An exposed proline near the start of a helix was the landmark of this site on a cyclase from Pseudomonadota. The binder was a helical minibinder of 71 residues. All the structures and changes in binding described here came from computation, not experiment.

Target sequence: MAAYSLLAADAYASDARLFVHHKVKDFKVWQKSYDSFAPEQKKAGVFKKSVYQSVDDANDVTVIHDFHDVEKAKAFATSPQLAEKMSASGLVGKPDIWITKTAEKN

Starting binder: MSEEERRLLEEFDEPYLERVERAFRRRARRRGLSEEQARAAMLIFLAAGKGPSREVREEFLRRLERYARER

Predicted starting complex, target first:
Amino acid sequence: MAAYSLLAADAYASDARLFVHHKVKDFKVWQKSYDSFAPEQKKAGVFKKSVYQSVDDANDVTVIHDFHDVEKAKAFATSPQLAEKMSASGLVGKPDIWITKTAEKN
Amino acid sequence: MSEEERRLLEEFDEPYLERVERAFRRRARRRGLSEEQARAAMLIFLAAGKGPSREVREEFLRRLERYARER
């Protein structure tokens, strides 16, 4: 039965979390650009996304994208599509991008 | 060029940088993007791709070159 194969694949894949932090010129402008990228995020395997603003600066933005597969998170983070989109989204300075996975157990 | 940009570019050999730059310029021409946007995209791409093995970087580059040819 194919159902067990799909469940087994999920059990072997580590959940991954892609963090993106950057400042923007204008949050509402950035948000429109960000929202327009939703089809590419879904195609890349993003199953949950969260956007946070710093309590001290509404234009200091942190984004979290969740993946069921570390390799998909790496592929998305390093994709030229994302780099091109970010270059057009009104960023100030260099973005910080990093990926975590569920911590290993002893 | 900022000191931070120079440090980033030093992480890559020149043949790799030339191919990345060429791909983003080609993409910019196809999409009507400015040279400034192409350079910003290149720097973001390089920053996201530093640290892995040469084989992994070559895979990133192949994906970029394929993307550069798309409409």
């Amino acid at each position: 039965m194919a159902a067990y194969s799909l469940l087994a694949a999920d059990a072997y894949a580590s959940d991954a979390r892609l963090f993106v932090h950057h400042k923007v010129k204008d949050f509402k402008v950035w948000q429109k650009s960000y929202d327009s990228f939703a089809p590419e995020q879904k195609k890349a395997g993003v199953f949950k996304k969260s956007v946070y603003q710093s309590v001290d600066d509404a234009n200091d933005v942190t984004v979290i994208h969740d993946f069921h597969d570390v390799e998909k998170a790496k592929a998305f983070a390093t994709s030229p599509q994302l780099a091109e989109k970010m270059s057009a989204s009104g960023l100030v300075g260099k973005p910080d991008i990093w990926i975590t996975k569920t911590a290993e157990k002893n | 060029m900022s000191e931070e940009e120079r440090r980033l570019l030093e992480e890559f050999d020149e043949p790799y940088l030339e191919r990345v730059e060429r791909a983003f310029r080609r993409r910019a021409r196809r999409r009507g993007l400015s040279e400034e946007q192409a350079r910003a995209a290149m720097l973001i791409f390089l920053a996201a791709g530093k640290g892995p093995s040469r084989e992994v970087r070559e895979e990133f580059l192949r994906r970029l070159e394929r993307y550069a040819r798309e409409r």

That proline was Pro80, in a helical patch that included Thr78 and Glu84, beside a loop and strand running from Lys94 to Ile97. Below, residues numbered 74 or higher belong to the target and all others to the binder. Each mutant was built from and compared with the best design so far, the parent sequence.

The first mutant combined Phe45 to Ile with Phe60 to Ile. Phe45 had rested on the target's Thr78, Ser79 and Pro80, and Phe60 on Thr78. The pair was predicted to be strongly deleterious, and no reliable bound pose emerged. Branched isoleucines probably could not cover the same surface as flat rings, though either substitution might have been responsible.

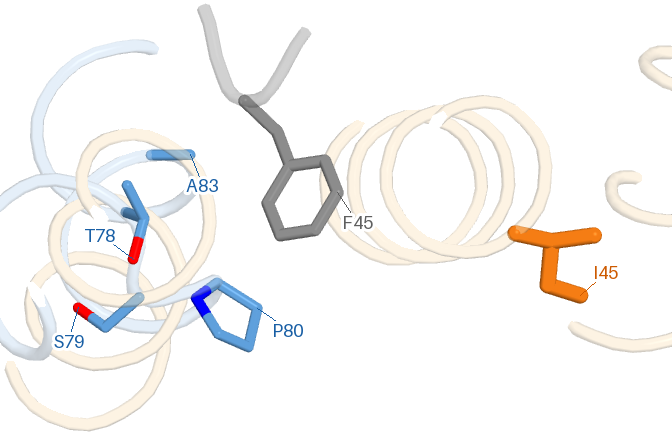
Phe45 to Ile, overlaid on the parent pose near Thr78, Ser79, Pro80 and Ala83, with the old side chain gray, the new one orange and target residues blue. Only one of the repeated predictions is pictured each time, with dashes for its possible hydrogen bonds; the discussion ignores those that don't recur across predictions.

Arg27 to Lys altered a residue that formed a salt bridge with the target's Glu84. In silico it underperformed badly, leaving the binder's placement uncertain. Since the charge was preserved, arginine's reach and its broad, hydrogen-bonding guanidinium group may have mattered too.

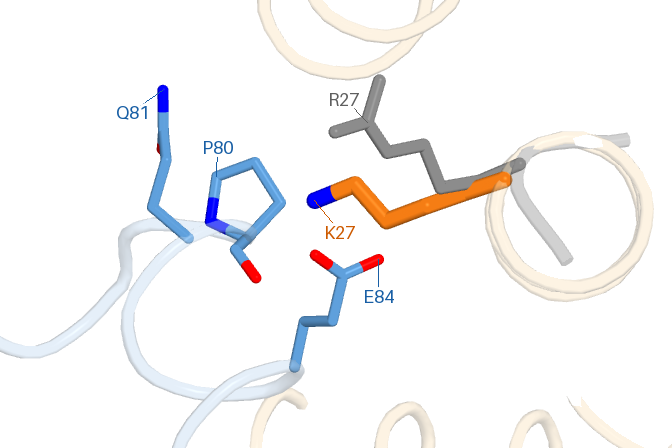
Arg27 to Lys, overlaid on the parent pose near Pro80, Gln81 and Glu84.

Ser2 to Thr came with Tyr67 to Phe. Ser2 had no lasting target contact, while Tyr67 lay against Pro80, Gln81 and Glu84 and hydrogen bonded to Glu84. The modelled interface improved, and this became the parent sequence. Thr2 stayed clear of the target, and Phe67 kept the packing without the hydrogen bond. Elsewhere, Phe24 reached Ala83, Arg27 packed against Glu84, and Gln37 made a backbone hydrogen bond with Ser87. The hydroxyl seemed dispensable, but neither substitution could be credited alone.

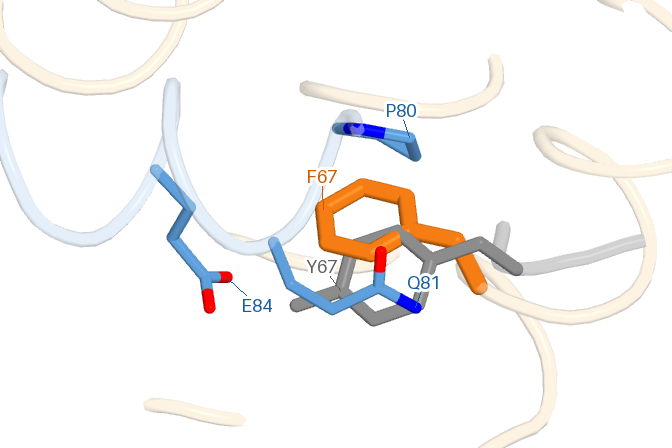
Tyr67 to Phe beside the target's Pro80, Gln81 and Glu84.

Arg27 to Asn and Gln37 to Tyr changed the residues making the Glu84 salt bridge and that backbone bond with Ser87. Predicted binding weakened sharply, with no dependable pose. Short, neutral asparagine could not form a salt bridge, a plausible cause, although the bulky tyrosine may have contributed.

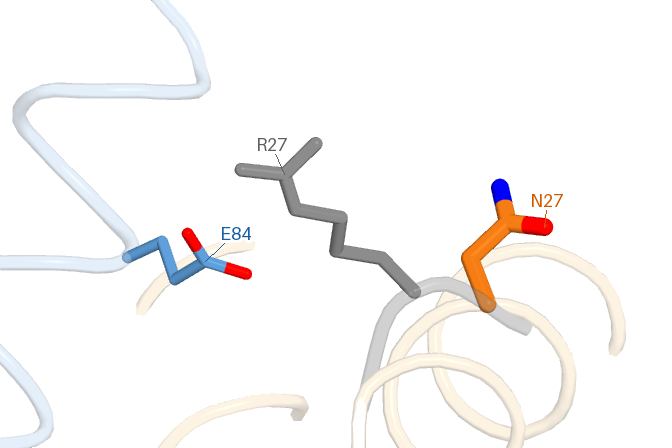
Arg27 to Asn, overlaid on the parent pose near Glu84.

Next came Phe67 to Met with Glu70 to Gln. The ring had covered Pro80, Gln81 and Glu84, and Glu70 had hydrogen bonded to Gln81. The modelled interface deteriorated substantially. Met67 touched only Pro80, Gln70 made no stable contact, and the binder shifted, with Phe45 leaving Ser79 and Pro80. Losing both holds on Gln81 may have loosened this end of the fourth helix.

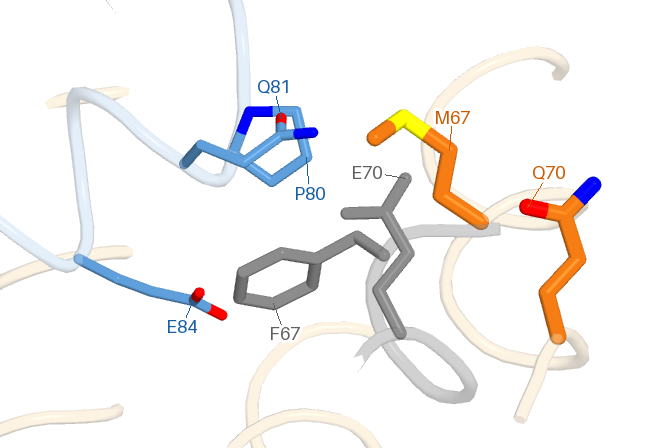
Phe67 to Met and Glu70 to Gln near Pro80, Gln81 and Glu84.

Phe60 to Trp enlarged a ring lying on the target's Thr78. This was predicted to be highly deleterious. Trp60 still met Thr78 and Ala40 gained contact with Ser87, but the Arg31 salt bridge to Glu84 and the Glu70 bond to Gln81 disappeared. The larger ring perhaps disturbed the seating of the helices.

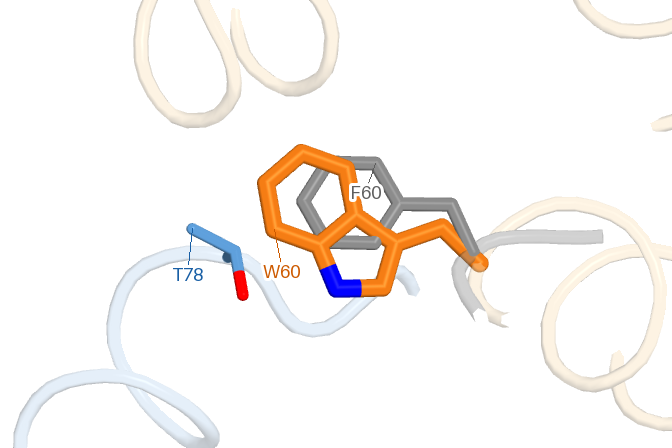
Phe60 to Trp next to the target's Thr78.

Arg63 had hydrogen bonded to Thr78 and the backbone of Ala75, and the following mutant changed Arg63 to His. It fell far short of the parent sequence in silico and gave no convincing complex. Histidine, shorter and mostly uncharged, was probably unable to reach the same acceptors.

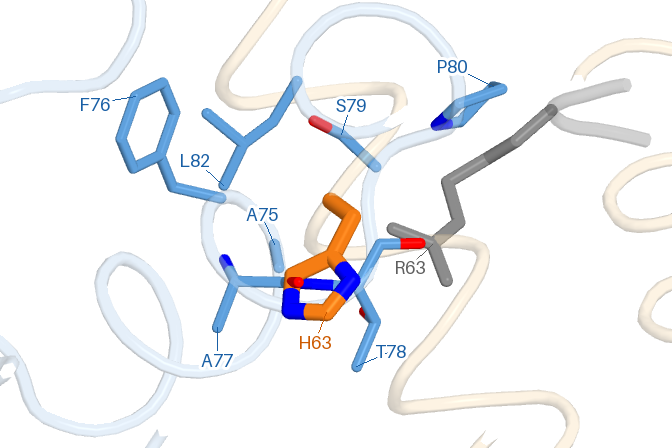
Arg63 to His, overlaid on the parent pose near target residues Ala75 to Pro80 and Leu82.

Phe45 to Leu, on its own, revisited the ring over Thr78, Ser79 and Pro80. It was predicted to weaken binding greatly. Leu45 touched Ala83 instead, while Phe24 lost Pro80 and Ala83, and Arg31 lost its salt bridge. Together with the isoleucine mutant, this suggested that the position needed an aromatic shape as well as hydrophobicity.

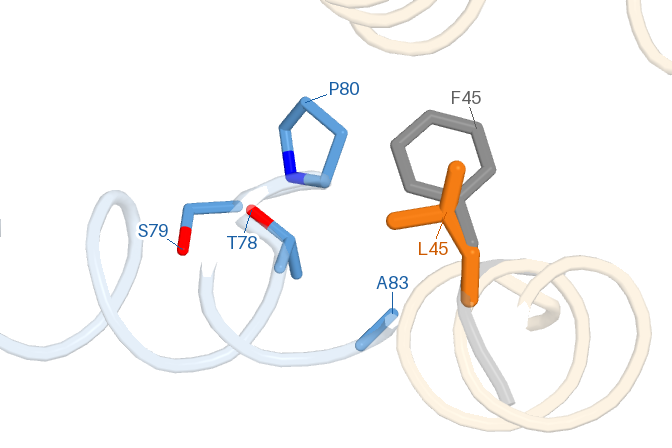
Phe45 to Leu near Thr78, Ser79, Pro80 and Ala83.

Ala40 to Glu was paired with Ile44 to Ala. Ala40 had only grazed Ser87, whereas Ile44 nestled among Ala83, Met86, Ser87 and Pro95. The modelled interface deteriorated severely. Glu40 leaned on Ser87, but Ala44 retained only Ala83. The pose moved, separating Phe45 from Ser79, Arg63 from Thr78 and Glu70 from Gln81. Emptying a largely nonpolar hollow was a likely cause, though Glu40 was not tested separately.

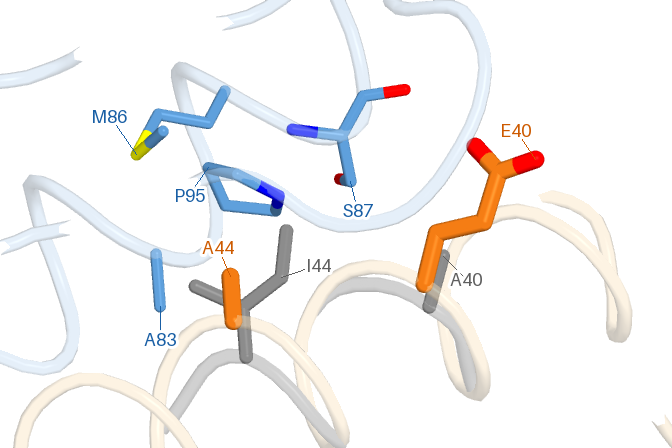
Ile44 to Ala and Ala40 to Glu near Ala83, Met86, Ser87 and Pro95.

Arg27 to Ala with Ile44 to Glu changed both the Glu84 partner and the occupant of that hollow. The combination was predicted to be very deleterious, and no trustworthy pose was found. Deleting a salt bridge or burying a carboxylate beside Met86 and Pro95 could each have been costly.

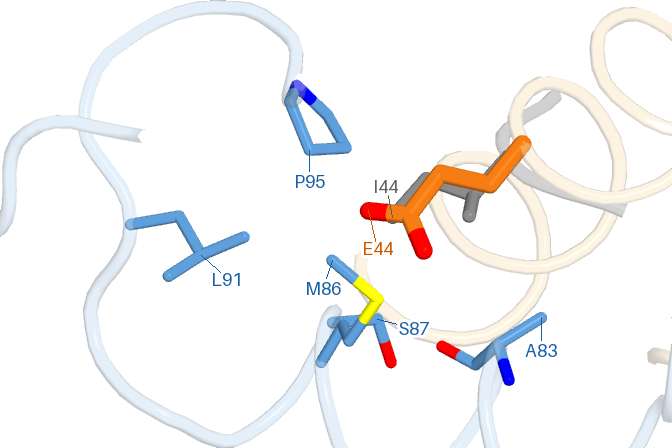
Ile44 to Glu, overlaid on the parent pose near Ala83, Met86, Ser87, Leu91 and Pro95.

Phe24 to Ala and Glu70 to Arg replaced a ring on Pro80 and Ala83 and the hydrogen-bond partner of Gln81. This mutant heavily underperformed in silico, without a well-defined binding mode. Alanine presumably left the proline less covered, but the charge reversal could also have hurt.

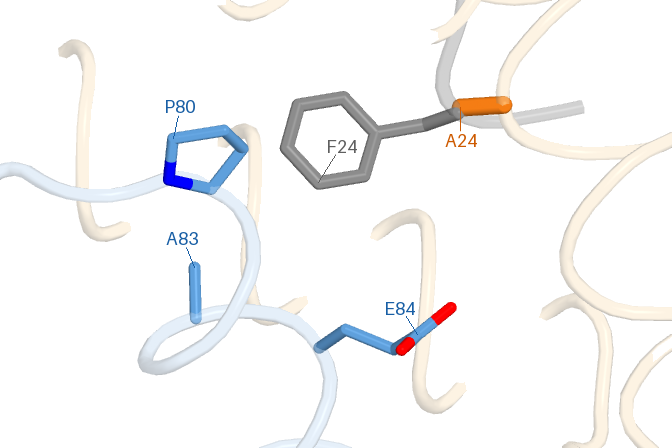
Phe24 to Ala, overlaid on the parent pose near Pro80, Ala83 and Glu84.

Phe24 to Trp changed the same ring on Pro80 and Ala83, alongside Pro52 to Leu in a loop position with no persistent target contact. The pair was predicted to strengthen binding, and both were carried forward. Trp24 extended its coverage to Glu84, and Leu52 reached Lys74. Ala40, Ala48 and Phe60 gained contact with Ser87, Ala77 and Ala75, respectively, although Arg27 and Leu33 stopped packing against Glu84 and the Gln37 backbone bond was lost. Broader nonpolar coverage probably helped, with each substitution's share unknown.

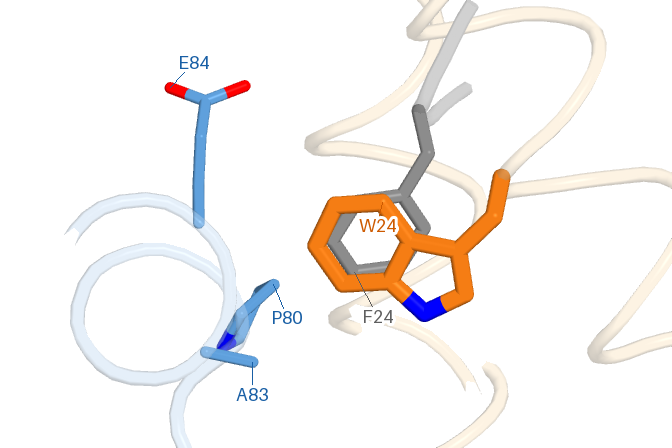
Phe24 to Trp beside Pro80, Ala83 and Glu84.

Ala47 to Glu lengthened a side chain that had just brushed the target's Pro95 and Ile97. It outperformed the parent sequence in silico and replaced it. Glu47 formed a salt bridge with Lys94, lay along Pro95, Asp96 and Ile97, and hydrogen bonded to the Ile97 backbone. An exposed strand edge can offer unpaired backbone groups, which suit a carboxylate. These gains apparently outweighed the like charges now close together, Glu47 with Asp96 and Lys50 with Lys94.

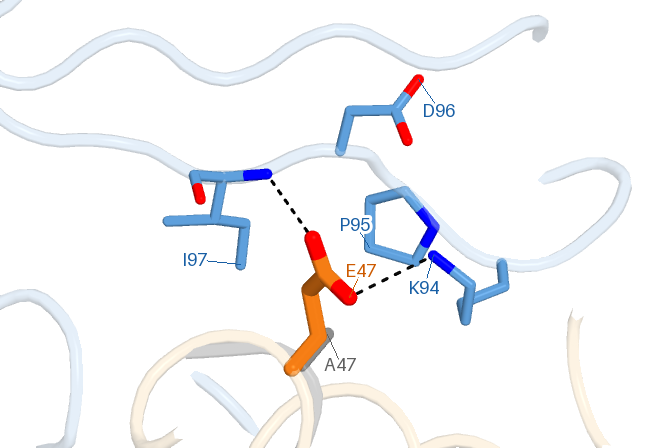
Ala47 to Glu alongside Lys94, Pro95, Asp96 and Ile97.

Arg31 to Phe replaced a residue that by then hardly touched Glu84. A large loss of binding was predicted. Phe31 found no consistent partner. Arg27 gained packing on Pro80 and Glu84, and Leu33 on Glu84, while Leu8 lost Lys94, Ala40 lost Ser87 and Glu47 stopped packing against Asp96. Positive charge near Glu84 may have helped at a distance, but the contacts did not explain so large an effect.

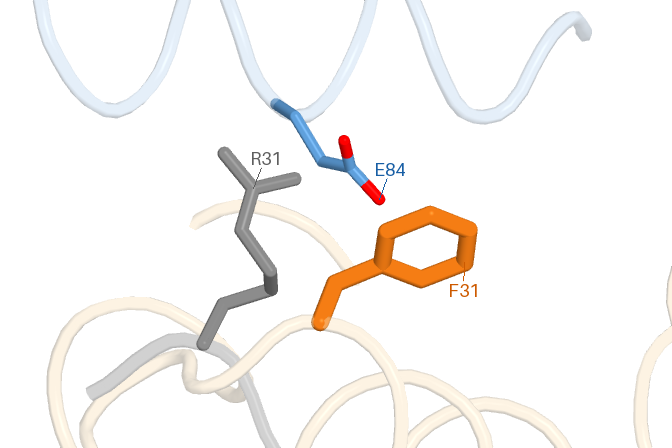
Arg31 to Phe near the target's Glu84.

Ala48 to Thr accompanied Phe67 to Asn. Ala48 had sat against Ala77, Thr78 and Ile97, and Phe67 against Pro80, Gln81 and Glu84. The modelled interface deteriorated markedly. Thr48 hydrogen bonded to the Ala77 backbone but lost Thr78, and Asn67 kept only Pro80. Among other rearrangements, Trp24 left Glu84 and Leu8 left Lys94. The shrunken footprint at 67 echoed the methionine mutant, pointing to the missing ring, though threonine might also have crowded its spot.

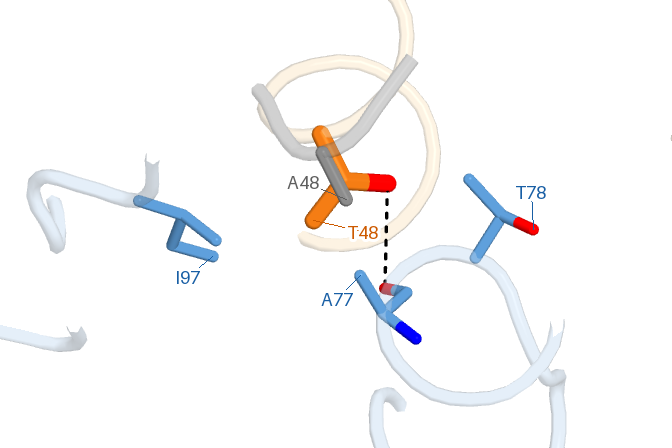
Ala48 to Thr near Ala77, Thr78 and Ile97.

Glu4 to Arg reversed the charge of a residue resting on Lys94 and close to the similarly charged Asp96. It was predicted to be neutral and was not kept. Arg4 still lay against Lys94, hydrogen bonded to its backbone and formed a salt bridge with Asp96, but brought positive charge near the lysine. With opposite charges side by side on the target, attraction and repulsion probably offset each other.

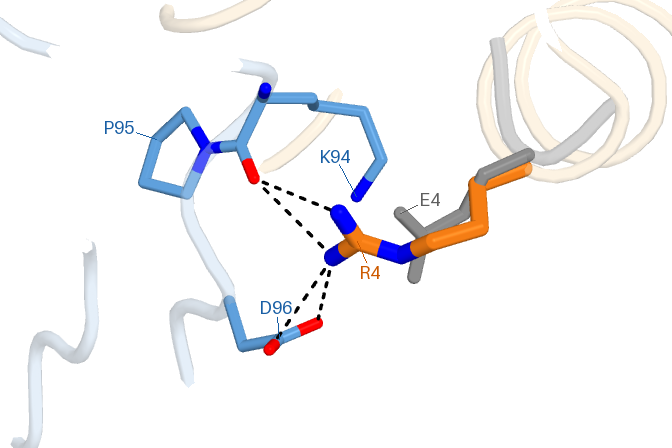
Glu4 to Arg near Lys94, Pro95 and Asp96.

Val56 to Thr, at a position without regular target contact, was combined with Phe67 to Tyr, at the ring on Pro80, Gln81 and Glu84. Predicted binding was essentially unchanged, so the parent sequence stood. Thr56 made no lasting contact, while Tyr67 kept the packing and restored the Glu84 hydrogen bond. Arg63 also bonded to the Ala75 and Thr78 backbones. Either ring seemed acceptable, a caution against attributing the earlier gain simply to removing the hydroxyl.

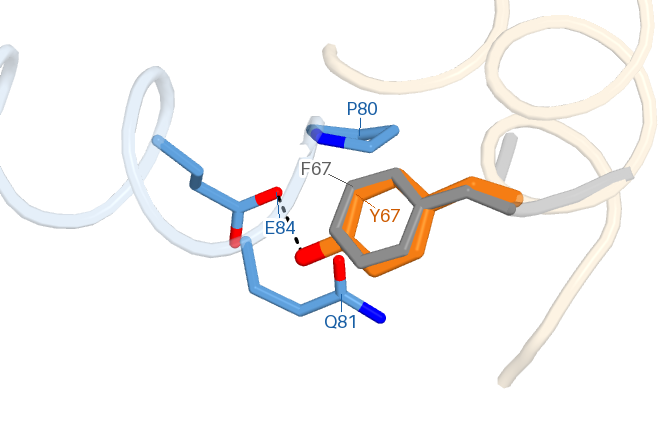
Phe67 to Tyr beside Pro80, Gln81 and Glu84.

The best design therefore carried Ser2 to Thr, Phe24 to Trp, Ala47 to Glu, Pro52 to Leu and Tyr67 to Phe. It far outperformed the starting binder in silico, with a confidently modelled interface.

Final binder: MTEEERRLLEEFDEPYLERVERAWRRRARRRGLSEEQARAAMLIFLEAGKGLSREVREEFLRRLERFARER

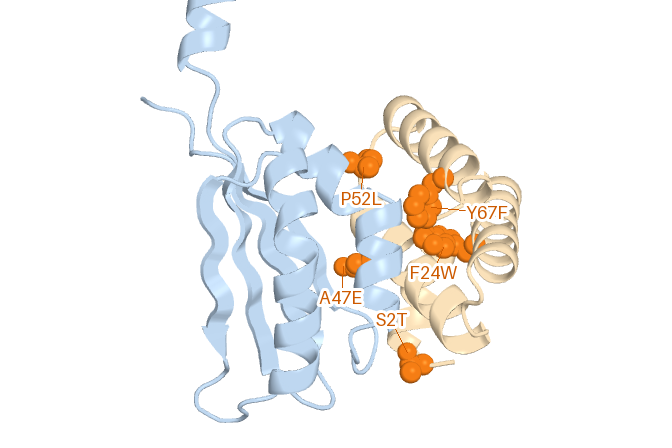
The final complex, with the target pale blue, the binder pale orange and side chains differing from the start as orange spheres.

Overall, the predictions favored aromatic coverage of the target's Thr78 to Glu84 stretch: Trp at binder position 24, Phe at 45 and 60, and Phe or Tyr at 67. They favored Ile44 against Ala83, Met86 and Pro95, Arg27 opposite Glu84, and Glu47 engaging Lys94 and the Ile97 backbone. Arg31 and Arg63 were worth keeping despite having no firm contacts in the final model. The best design also had Leu52 on Lys74 and a small Ala48, while position 4 tolerated either charge.

The single substitutions to avoid were Lys at 27, Phe at 31, Leu at 45, Trp at 60 and His at 63. Paired substitutions also argued, less directly, against removing the ring at 24 or 67, shrinking or charging position 44, and replacing Glu70. Even conservative swaps were often costly in these models, so side-chain shape appeared to matter as much as charge or hydrophobicity.